# Reshaping a nanobody against an AsnC family regulator

A glycine, with no side chain, sits among the bulky residues of a helix on the target, a bacterial transcriptional regulator of the AsnC family. The binder is a nanobody that covers this helix and the strand beside it.

Target sequence: MAISAYALVRISPNKVKTVVQEARKIPGVKVVHPVTGPYDAIIYLEAADMKELGKVILAEIHGLDGVIDTTTCLVVEYD

Starting binder: QVQLQESGGGVVGPGGSLRLACAFSGRIDDDYAMAWFRQTPGEERDFVAAIFWADDDTSYGDFVEGRFTITRDNAKNTVNLQMNFLKPEDTADYYCAALRWLGSPGSRNYWGQGTQVTVSS

Structure prediction before any mutation:
């Protein structure tokens, strides 16, 4: 069973393009969009389970140079 | 509001051991992981270890190679990092973090100030 999530990412000034480019290379990351507003990028990702999701967020995304902080939102199904 | 304070850093010879502690105040919900990161000047931040608050499951960075262990001490409100077989490459500032890896509105990530670990010959 795959899990779908969005990571809302704050990124240091002048690092957004690089973070977006590097984030697209991470296994499980499907879409990366730089955005306006209180966050600098939104990442759509899929993981096999919650443990894999946690590792991608903590090790891969937070490991990118310029990532300040993340907020992860699970996709919920209402039908 | 969560406040984090690292301790236990210092100078040790190669092959030595150190135990870092991260004292936290405030409530840590099951949506959090407590984590350790490290950084040397001019380099990217490395993920070291995490413990997921809901189930105490752990994850480690590849470079750890079984040498470090993260544990939780509920009686003392600490998360500890036991570091064994230390190498000069482990020299860095070590940071504790409370990272909300599942999102609820209004929740925030928290970072400590860091503690220096130096492994010197």
């Amino acid at each position: 069973m795959a899990i779908s999530a969005y990571a809302l990412v704050r990124i240091s000034p002048n690092k957004v393009k690089t973070v977006v480019q590097e984030a697209r290379k991470i296994p499980g990351v499907k879409v990366v969009h730089p955005v306006t507003g209180p966050y600098d990028a939104i990442i759509y990702l899929e993981a096999a389970d919650m443990k894999e999701l946690g590792k991608v967020i903590l090790a891969e995304i937070h490991g990118l140079d310029g990532v300040i902080d993340t907020t992860t939102c699970l996709v919920v199904e209402y039908d | 509001q969560v406040q984090l304070q690292e301790s236990g850093g210092g100078v040790v010879g190669p092959g030595g051991s150190l135990r870092l502690a991260c004292a936290f105040s405030g409530r840590i919900d099951d949506d959090y992981a407590m984590a350790w990161f490290r950084q040397t000047p001019g380099e990217e931040r490395d993920f070291v270890a995490a413990i997921f608050w809901a189930d105490d499951d752990t994850s480690y960075g590849d470079f750890v190679e079984g040498r470090f262990t993260i544990t939780r001490d509920n009686a003392k409100n600490t998360v500890n990092l036991q570091m064994n077989f230390l190498k000069p490459e482990d020299t860095a500032d070590y940071y504790c973090a409370a990272l909300r890896w599942l999102g609820s509105p209004g929740s925030r990530n928290y970072w400590g100030q860091g503690t220096q670990v130096t492994v010197s010959s």

Every complex here is a model, and every binding outcome is a prediction drawn from it. Numbering runs sequentially along each chain, not by an antibody scheme.

The binder's framework residues Phe37 and Phe47 rest on target His62, Leu58 and Ala59. Its second binding loop, CDR2, meets the helix around target Lys51 and Gly54, while CDR3 spans helix and strand. The starting design is the first lead, and each trial modifies the current lead.

## Trial 1: Glutamate in place of Thr58, arginine in place of Leu99, serine in place of Arg100

These replacements in the binder are predicted to weaken binding. Leu99 in CDR3 packs against target Leu58 and His62, whereas binder residues 58 and 100 only graze the target. The variant has no reliable pose, so its contacts are unknown, but a charged arginine may suit that greasy patch poorly.

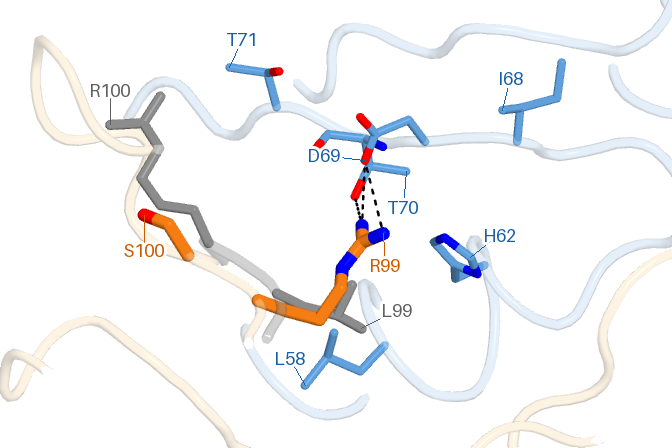
Arg99 and Ser100 near target Leu58, His62 and Thr70, with old side chains gray, new ones orange and target residues blue. Here and below, any dashes link polar atoms that lie close in one sampled model; the text counts only contacts that most of the models share.

## Trial 2: Aspartate in place of Phe52, glutamine in place of Gly103, glutamate in place of Asn109

Following these replacements, the modeled complex is less stable. In the lead, Phe52 covers target Gly54 and Leu58, Gly103 pairs backbones with target Thr72, and Asn109 hydrogen-bonds to target Asp69 and the Thr70 backbone. No dependable pose emerges. Glutamate might repel that aspartate, though any of the three could be responsible.

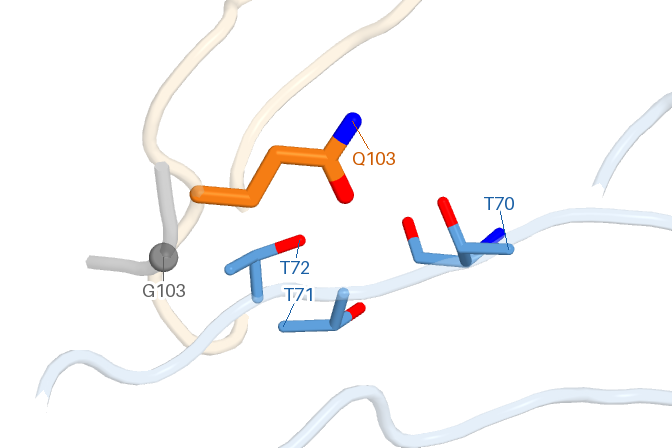
Glutamine in place of Gly103, beside target Thr70, Thr71 and Thr72.

## Trial 3: Glycine in place of Phe52, proline in place of Ser59

What this CDR2 pair produces is weaker predicted binding, with an uncertain pose. Glycine removes the ring lying over target Gly54. Ser59 only brushes target Lys55, but proline could distort the binder's backbone there.

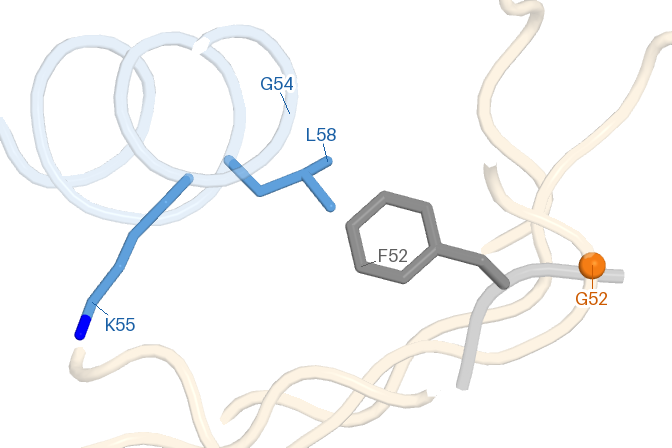
Glycine in place of Phe52, facing target Gly54, Lys55 and Leu58.

## Trial 4: Tyrosine in place of Asp57, phenylalanine in place of Leu102, tyrosine in place of Asn109

These rings render the binder less sticky in the model, and its placement is unclear. They displace Asp57's salt bridge to target Lys51, Leu102's packing on target Met50 and Leu74, and Asn109's hydrogen bonds. The costs cannot be separated.

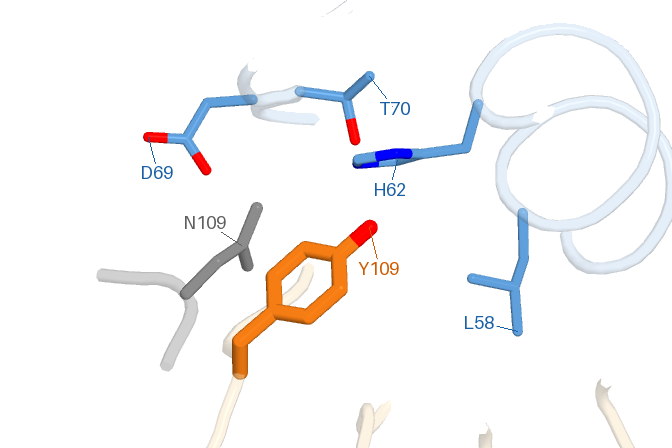
Tyrosine in place of Asn109, near target His62, Asp69 and Thr70.

## Trial 5: Tyrosine in place of Arg100, glutamate in place of Leu102

The predicted effect on binding is negative, and the pose is unresolved. Arg100 hardly reaches target Thr70, so the likelier cost is a charge where Leu102 meets the nonpolar target residues Met50 and Leu74.

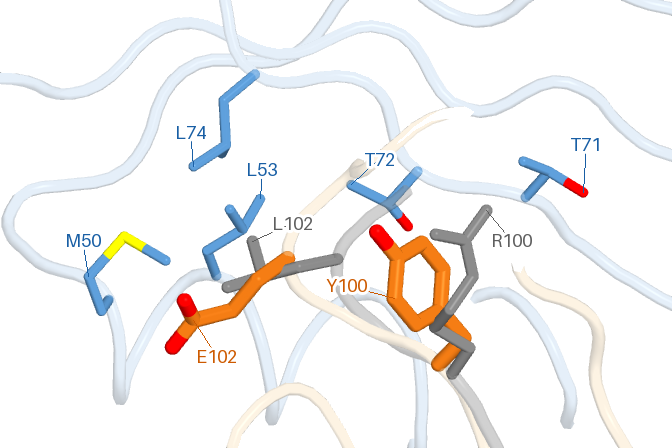
Tyr100 and Glu102 near target Met50, Thr72 and Leu74.

## Trial 6: Proline in place of Ser59, tyrosine in place of Leu99, leucine in place of Gly103

This variant is expected to bind less well than the current lead. Without a trustworthy pose, one can only suggest that tyrosine crowds target Leu58 and His62, that leucine disturbs the backbone pairing with target Thr72, or that proline strains CDR2.

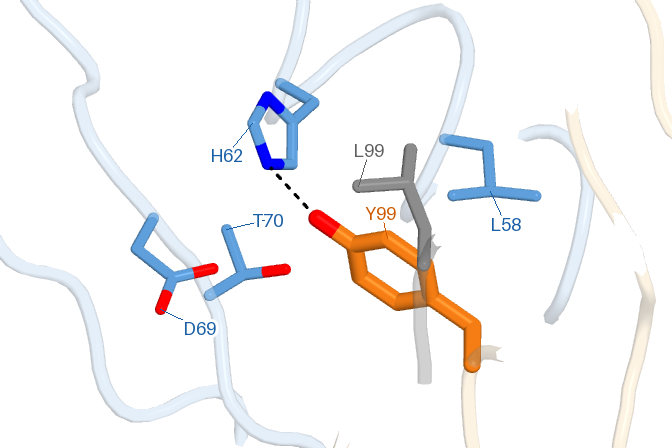
Tyrosine in place of Leu99, near target Leu58 and His62.

## Trial 7: Tryptophan in place of Phe52, valine in place of Leu99, serine in place of Arg100

These replacements are predicted to strengthen binding, and all three carry forward. Trp52 packs on target Lys51 and Gly54, where phenylalanine met Gly54 and Leu58. A broad ring can lie close to a helix at a glycine, which may explain the gain. Val99 keeps target Leu58 but lets go of His62, and Ser100 makes no lasting contact. Binder Trp101 loses its packing on target Leu53 and its hydrogen bond to Thr72, so the contacts explain the result only partly.

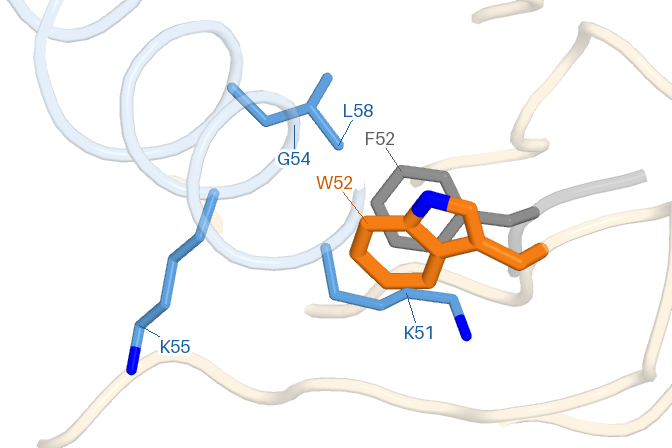
Tryptophan in place of Phe52, against target Lys51, Gly54 and Leu58.

## Trial 8: Methionine in place of Ala35, glutamine in place of Asp55, arginine in place of Asn109

Following these replacements, the modeled complex is much less stable, with no settled pose. Ala35 in CDR1 makes no steady target contact. Asp55 in CDR2, however, forms a salt bridge with target Lys51 in the current lead, which neutral glutamine cannot do. Arginine may also be too long to reproduce Asn109's hydrogen bonds.

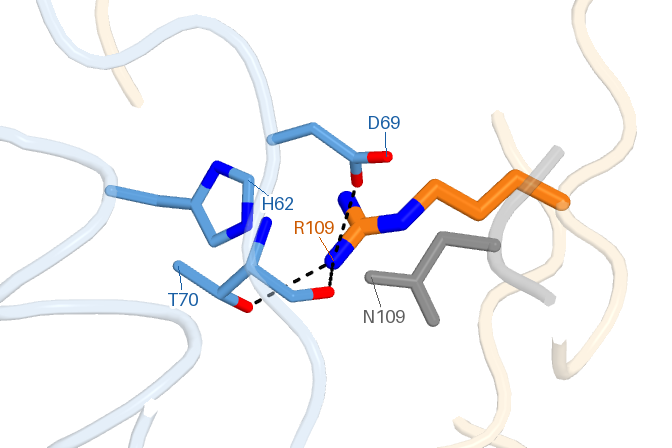
Arginine in place of Asn109, near target His62, Asp69 and Thr70.

## Trial 9: Glycine in place of Ala35, glutamine in place of Asp57, glycine in place of Leu102

What these replacements produce is weaker computed binding. Binder position 35 stays clear of the target, Gln57 gives up the salt bridge to target Lys51, and Gly102 merely skims target Thr72 and Leu74. Binder Phe37 also loses target His62, and Trp101 loses target Gly54, suggesting a generally looser fit.

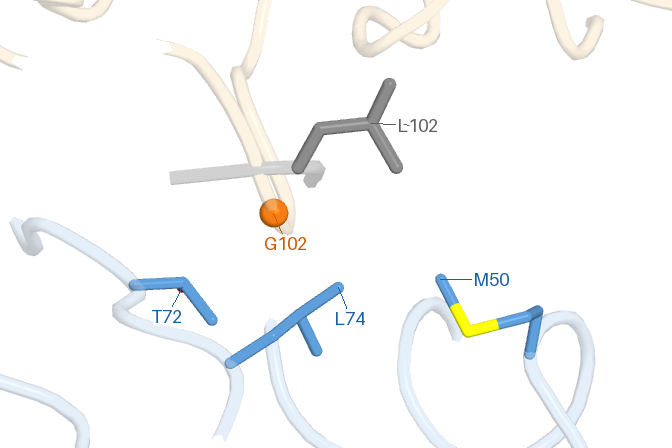
Glycine in place of Leu102, near target Met50, Thr72 and Leu74.

## Trial 10: Leucine in place of Ser100, isoleucine in place of Gly103

This CDR3 pair makes the binder less sticky in the prediction and leaves its pose in doubt. Ser100 has no steady contact to lose, but a branched side chain at 103 may hinder the backbone's approach to target Thr72.

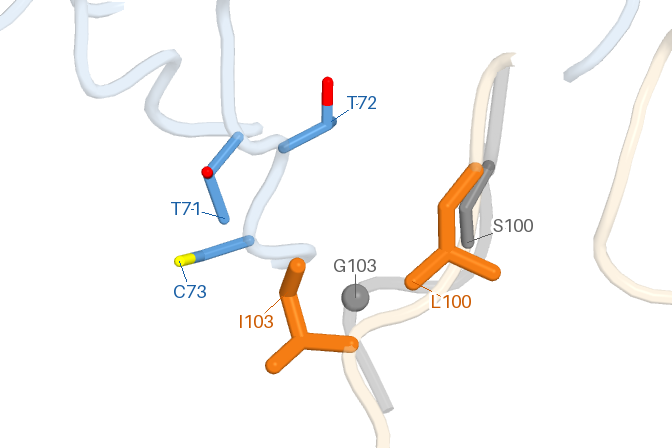
Leu100 and Ile103 beside target Thr71, Thr72 and Cys73.

## Trial 11: Glutamate in place of Asp55, glutamine in place of Val99

The predicted effect is strongly negative, and no firm pose is found. Glutamate keeps the charge that pairs with target Lys51 but adds length, while glutamine puts a polar group where valine packs on target Leu58. Either mismatch could matter.

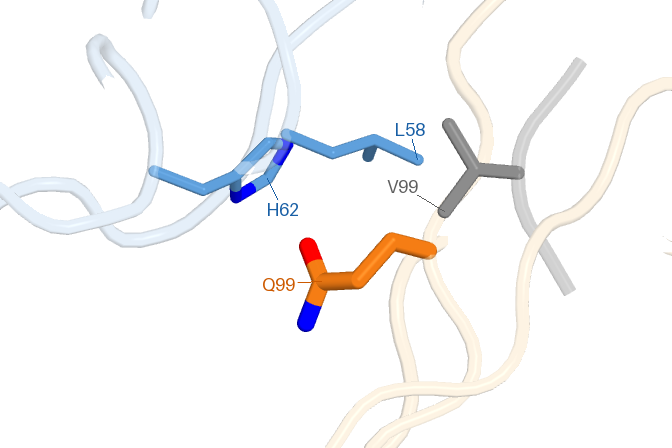
Glutamine in place of Val99, near target Leu58 and His62.

## Trial 12: Threonine in place of Ser59, proline in place of Leu102

This variant is expected to bind better than the current lead and takes its place. Thr59, one methyl group larger than serine, packs on target Lys55. Pro102 keeps the contact with target Leu74, and neighboring Trp101 gains packing on target Leu53 and Thr72. Proline may steady CDR3, though neither replacement is tested alone.

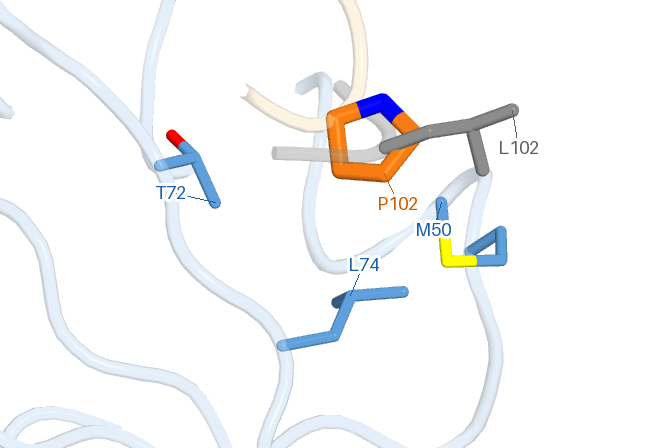
Proline in place of Leu102, near target Met50, Thr72 and Leu74.

## Trial 13: Aspartate in place of Pro102, isoleucine in place of Gly103, alanine in place of Asn109

These replacements are predicted to weaken binding greatly, and the binder cannot be placed reliably. All three face the target's strand: aspartate brings charge toward Leu74, isoleucine adds bulk by Thr72, and alanine's side chain cannot hydrogen-bond to Asp69 or Thr70.

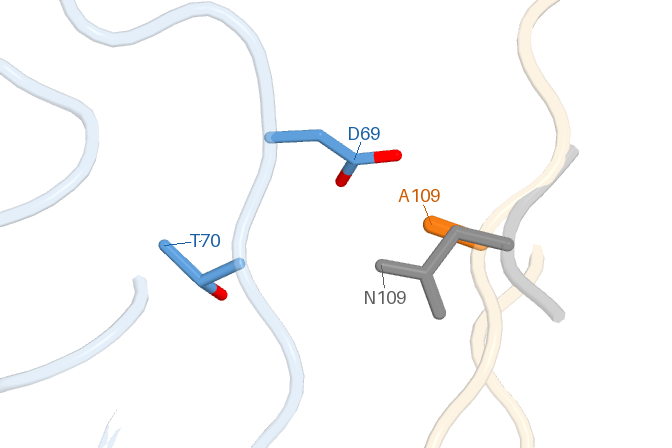
Alanine in place of Asn109, laid onto the earlier design's pose beside target Asp69 and Thr70.

## Trial 14: Tyrosine in place of Asp57, phenylalanine in place of Trp101, methionine in place of Pro102

Following these replacements, the modeled complex is more stable, and the variant becomes the current lead. Tyr57 packs on target Lys51, which Asp57 by now only grazes. Phe101 keeps target Met50, Gly54 and Ile57 and trades Leu53 and Thr72 for Leu58, perhaps fitting the helix more snugly. Met102 gives up target Leu74 and just brushes Thr72, while framework Trp111 gains a hydrogen bond to target Asp69. Tyr57 also appeared in trial 4, a reminder that a group's result is no verdict on each member.

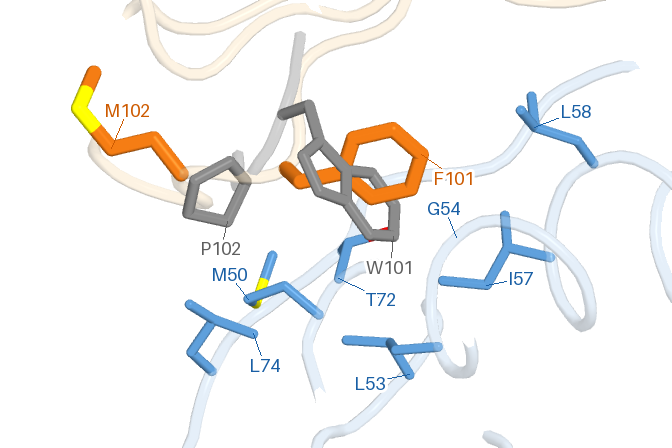
Phe101 and Met102 near target Met50, Gly54, Ile57, Leu58 and Thr72.

## Trial 15: Alanine in place of Tyr57, phenylalanine in place of Met102, histidine in place of Asn109

What this set produces is far weaker predicted binding, without a credible pose. Alanine removes the ring on target Lys51, phenylalanine adds rigid bulk near target Thr72, and histidine may misalign the hydrogen bonds to target Asp69 and Thr70.

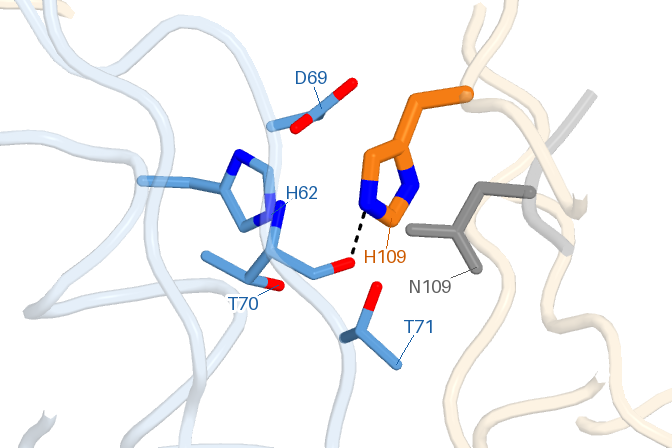
Histidine in place of Asn109, near target His62, Asp69 and Thr70.

## Trial 16: Lysine in place of Trp52, serine in place of Phe101, threonine in place of Met102

These replacements render the modeled binder far less sticky, and its pose is indeterminate. Met102 has little contact to lose, but both rings over target Gly54 disappear, and the new lysine may repel target Lys51.

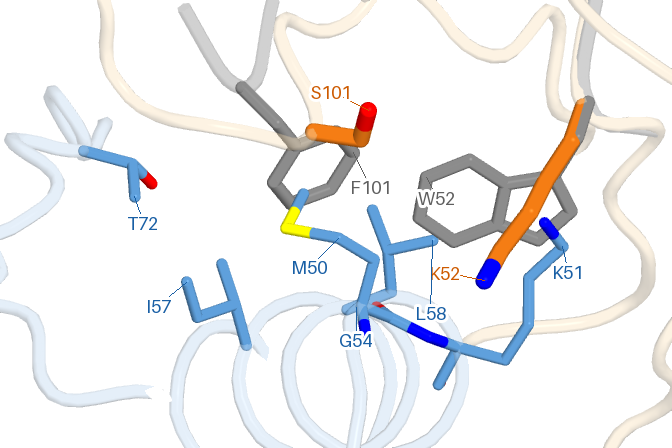
Lys52 and Ser101 laid onto the earlier design's pose, near target Met50, Lys51, Gly54 and Leu58.

## Trial 17: Arginine in place of Asp55, glutamine in place of Phe101, isoleucine in place of Asn109

The computed effect is strongly negative, again with no reliable pose. Arginine reverses the charge facing target Lys51, glutamine offers a polar group to the nonpolar helix face, and isoleucine has no amide for target Asp69 and Thr70. Each plausibly contributes.

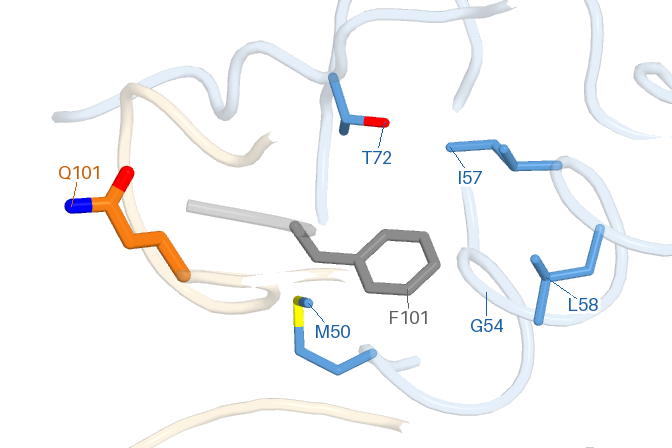
Glutamine in place of Phe101, laid onto the earlier design's pose near target Met50, Gly54, Ile57 and Leu58.

## The resulting design

The best design is that of trial 14, carrying Trp52, Tyr57, Thr59, Val99, Ser100, Phe101 and Met102. It is predicted to bind far better than the starting design, with moderate confidence in its interface.

Final binder: QVQLQESGGGVVGPGGSLRLACAFSGRIDDDYAMAWFRQTPGEERDFVAAIWWADDYTTYGDFVEGRFTITRDNAKNTVNLQMNFLKPEDTADYYCAAVSFMGSPGSRNYWGQGTQVTVSS

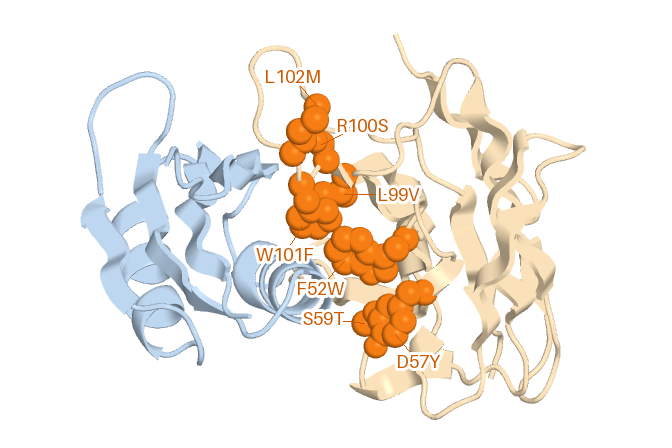
The whole final complex, with the target pale blue, the binder pale orange and side chains that differ from the start as orange spheres.

## What this target wants

The predictions favor nonpolar cover for the target's helix. Aromatic rings at binder positions 52 and 101 lie over target Gly54, a compact aliphatic residue at 99 meets target Leu58, and framework Phe37 and Phe47 cover target Leu58, Ala59 and His62.

Each of the target's lysines here takes both a charge partner and packing. Lys51 pairs with binder Asp55 and lies against Trp52 and Tyr57, while Lys55 pairs with binder Asp62 and lies against Thr59.

Along the strand, the models favor keeping Asn109 for its hydrogen bonds to target Asp69 and Thr70, and keeping glycine at 103. Binder position 102 accepts leucine, proline or methionine.

The predictions argue against polar or charged side chains at binder positions 52, 99 and 101, acids at 102, proline at 59, and replacement of Asp55, Gly103 or Asn109. Because every trial combines replacements, these preferences are inferences from recurring patterns.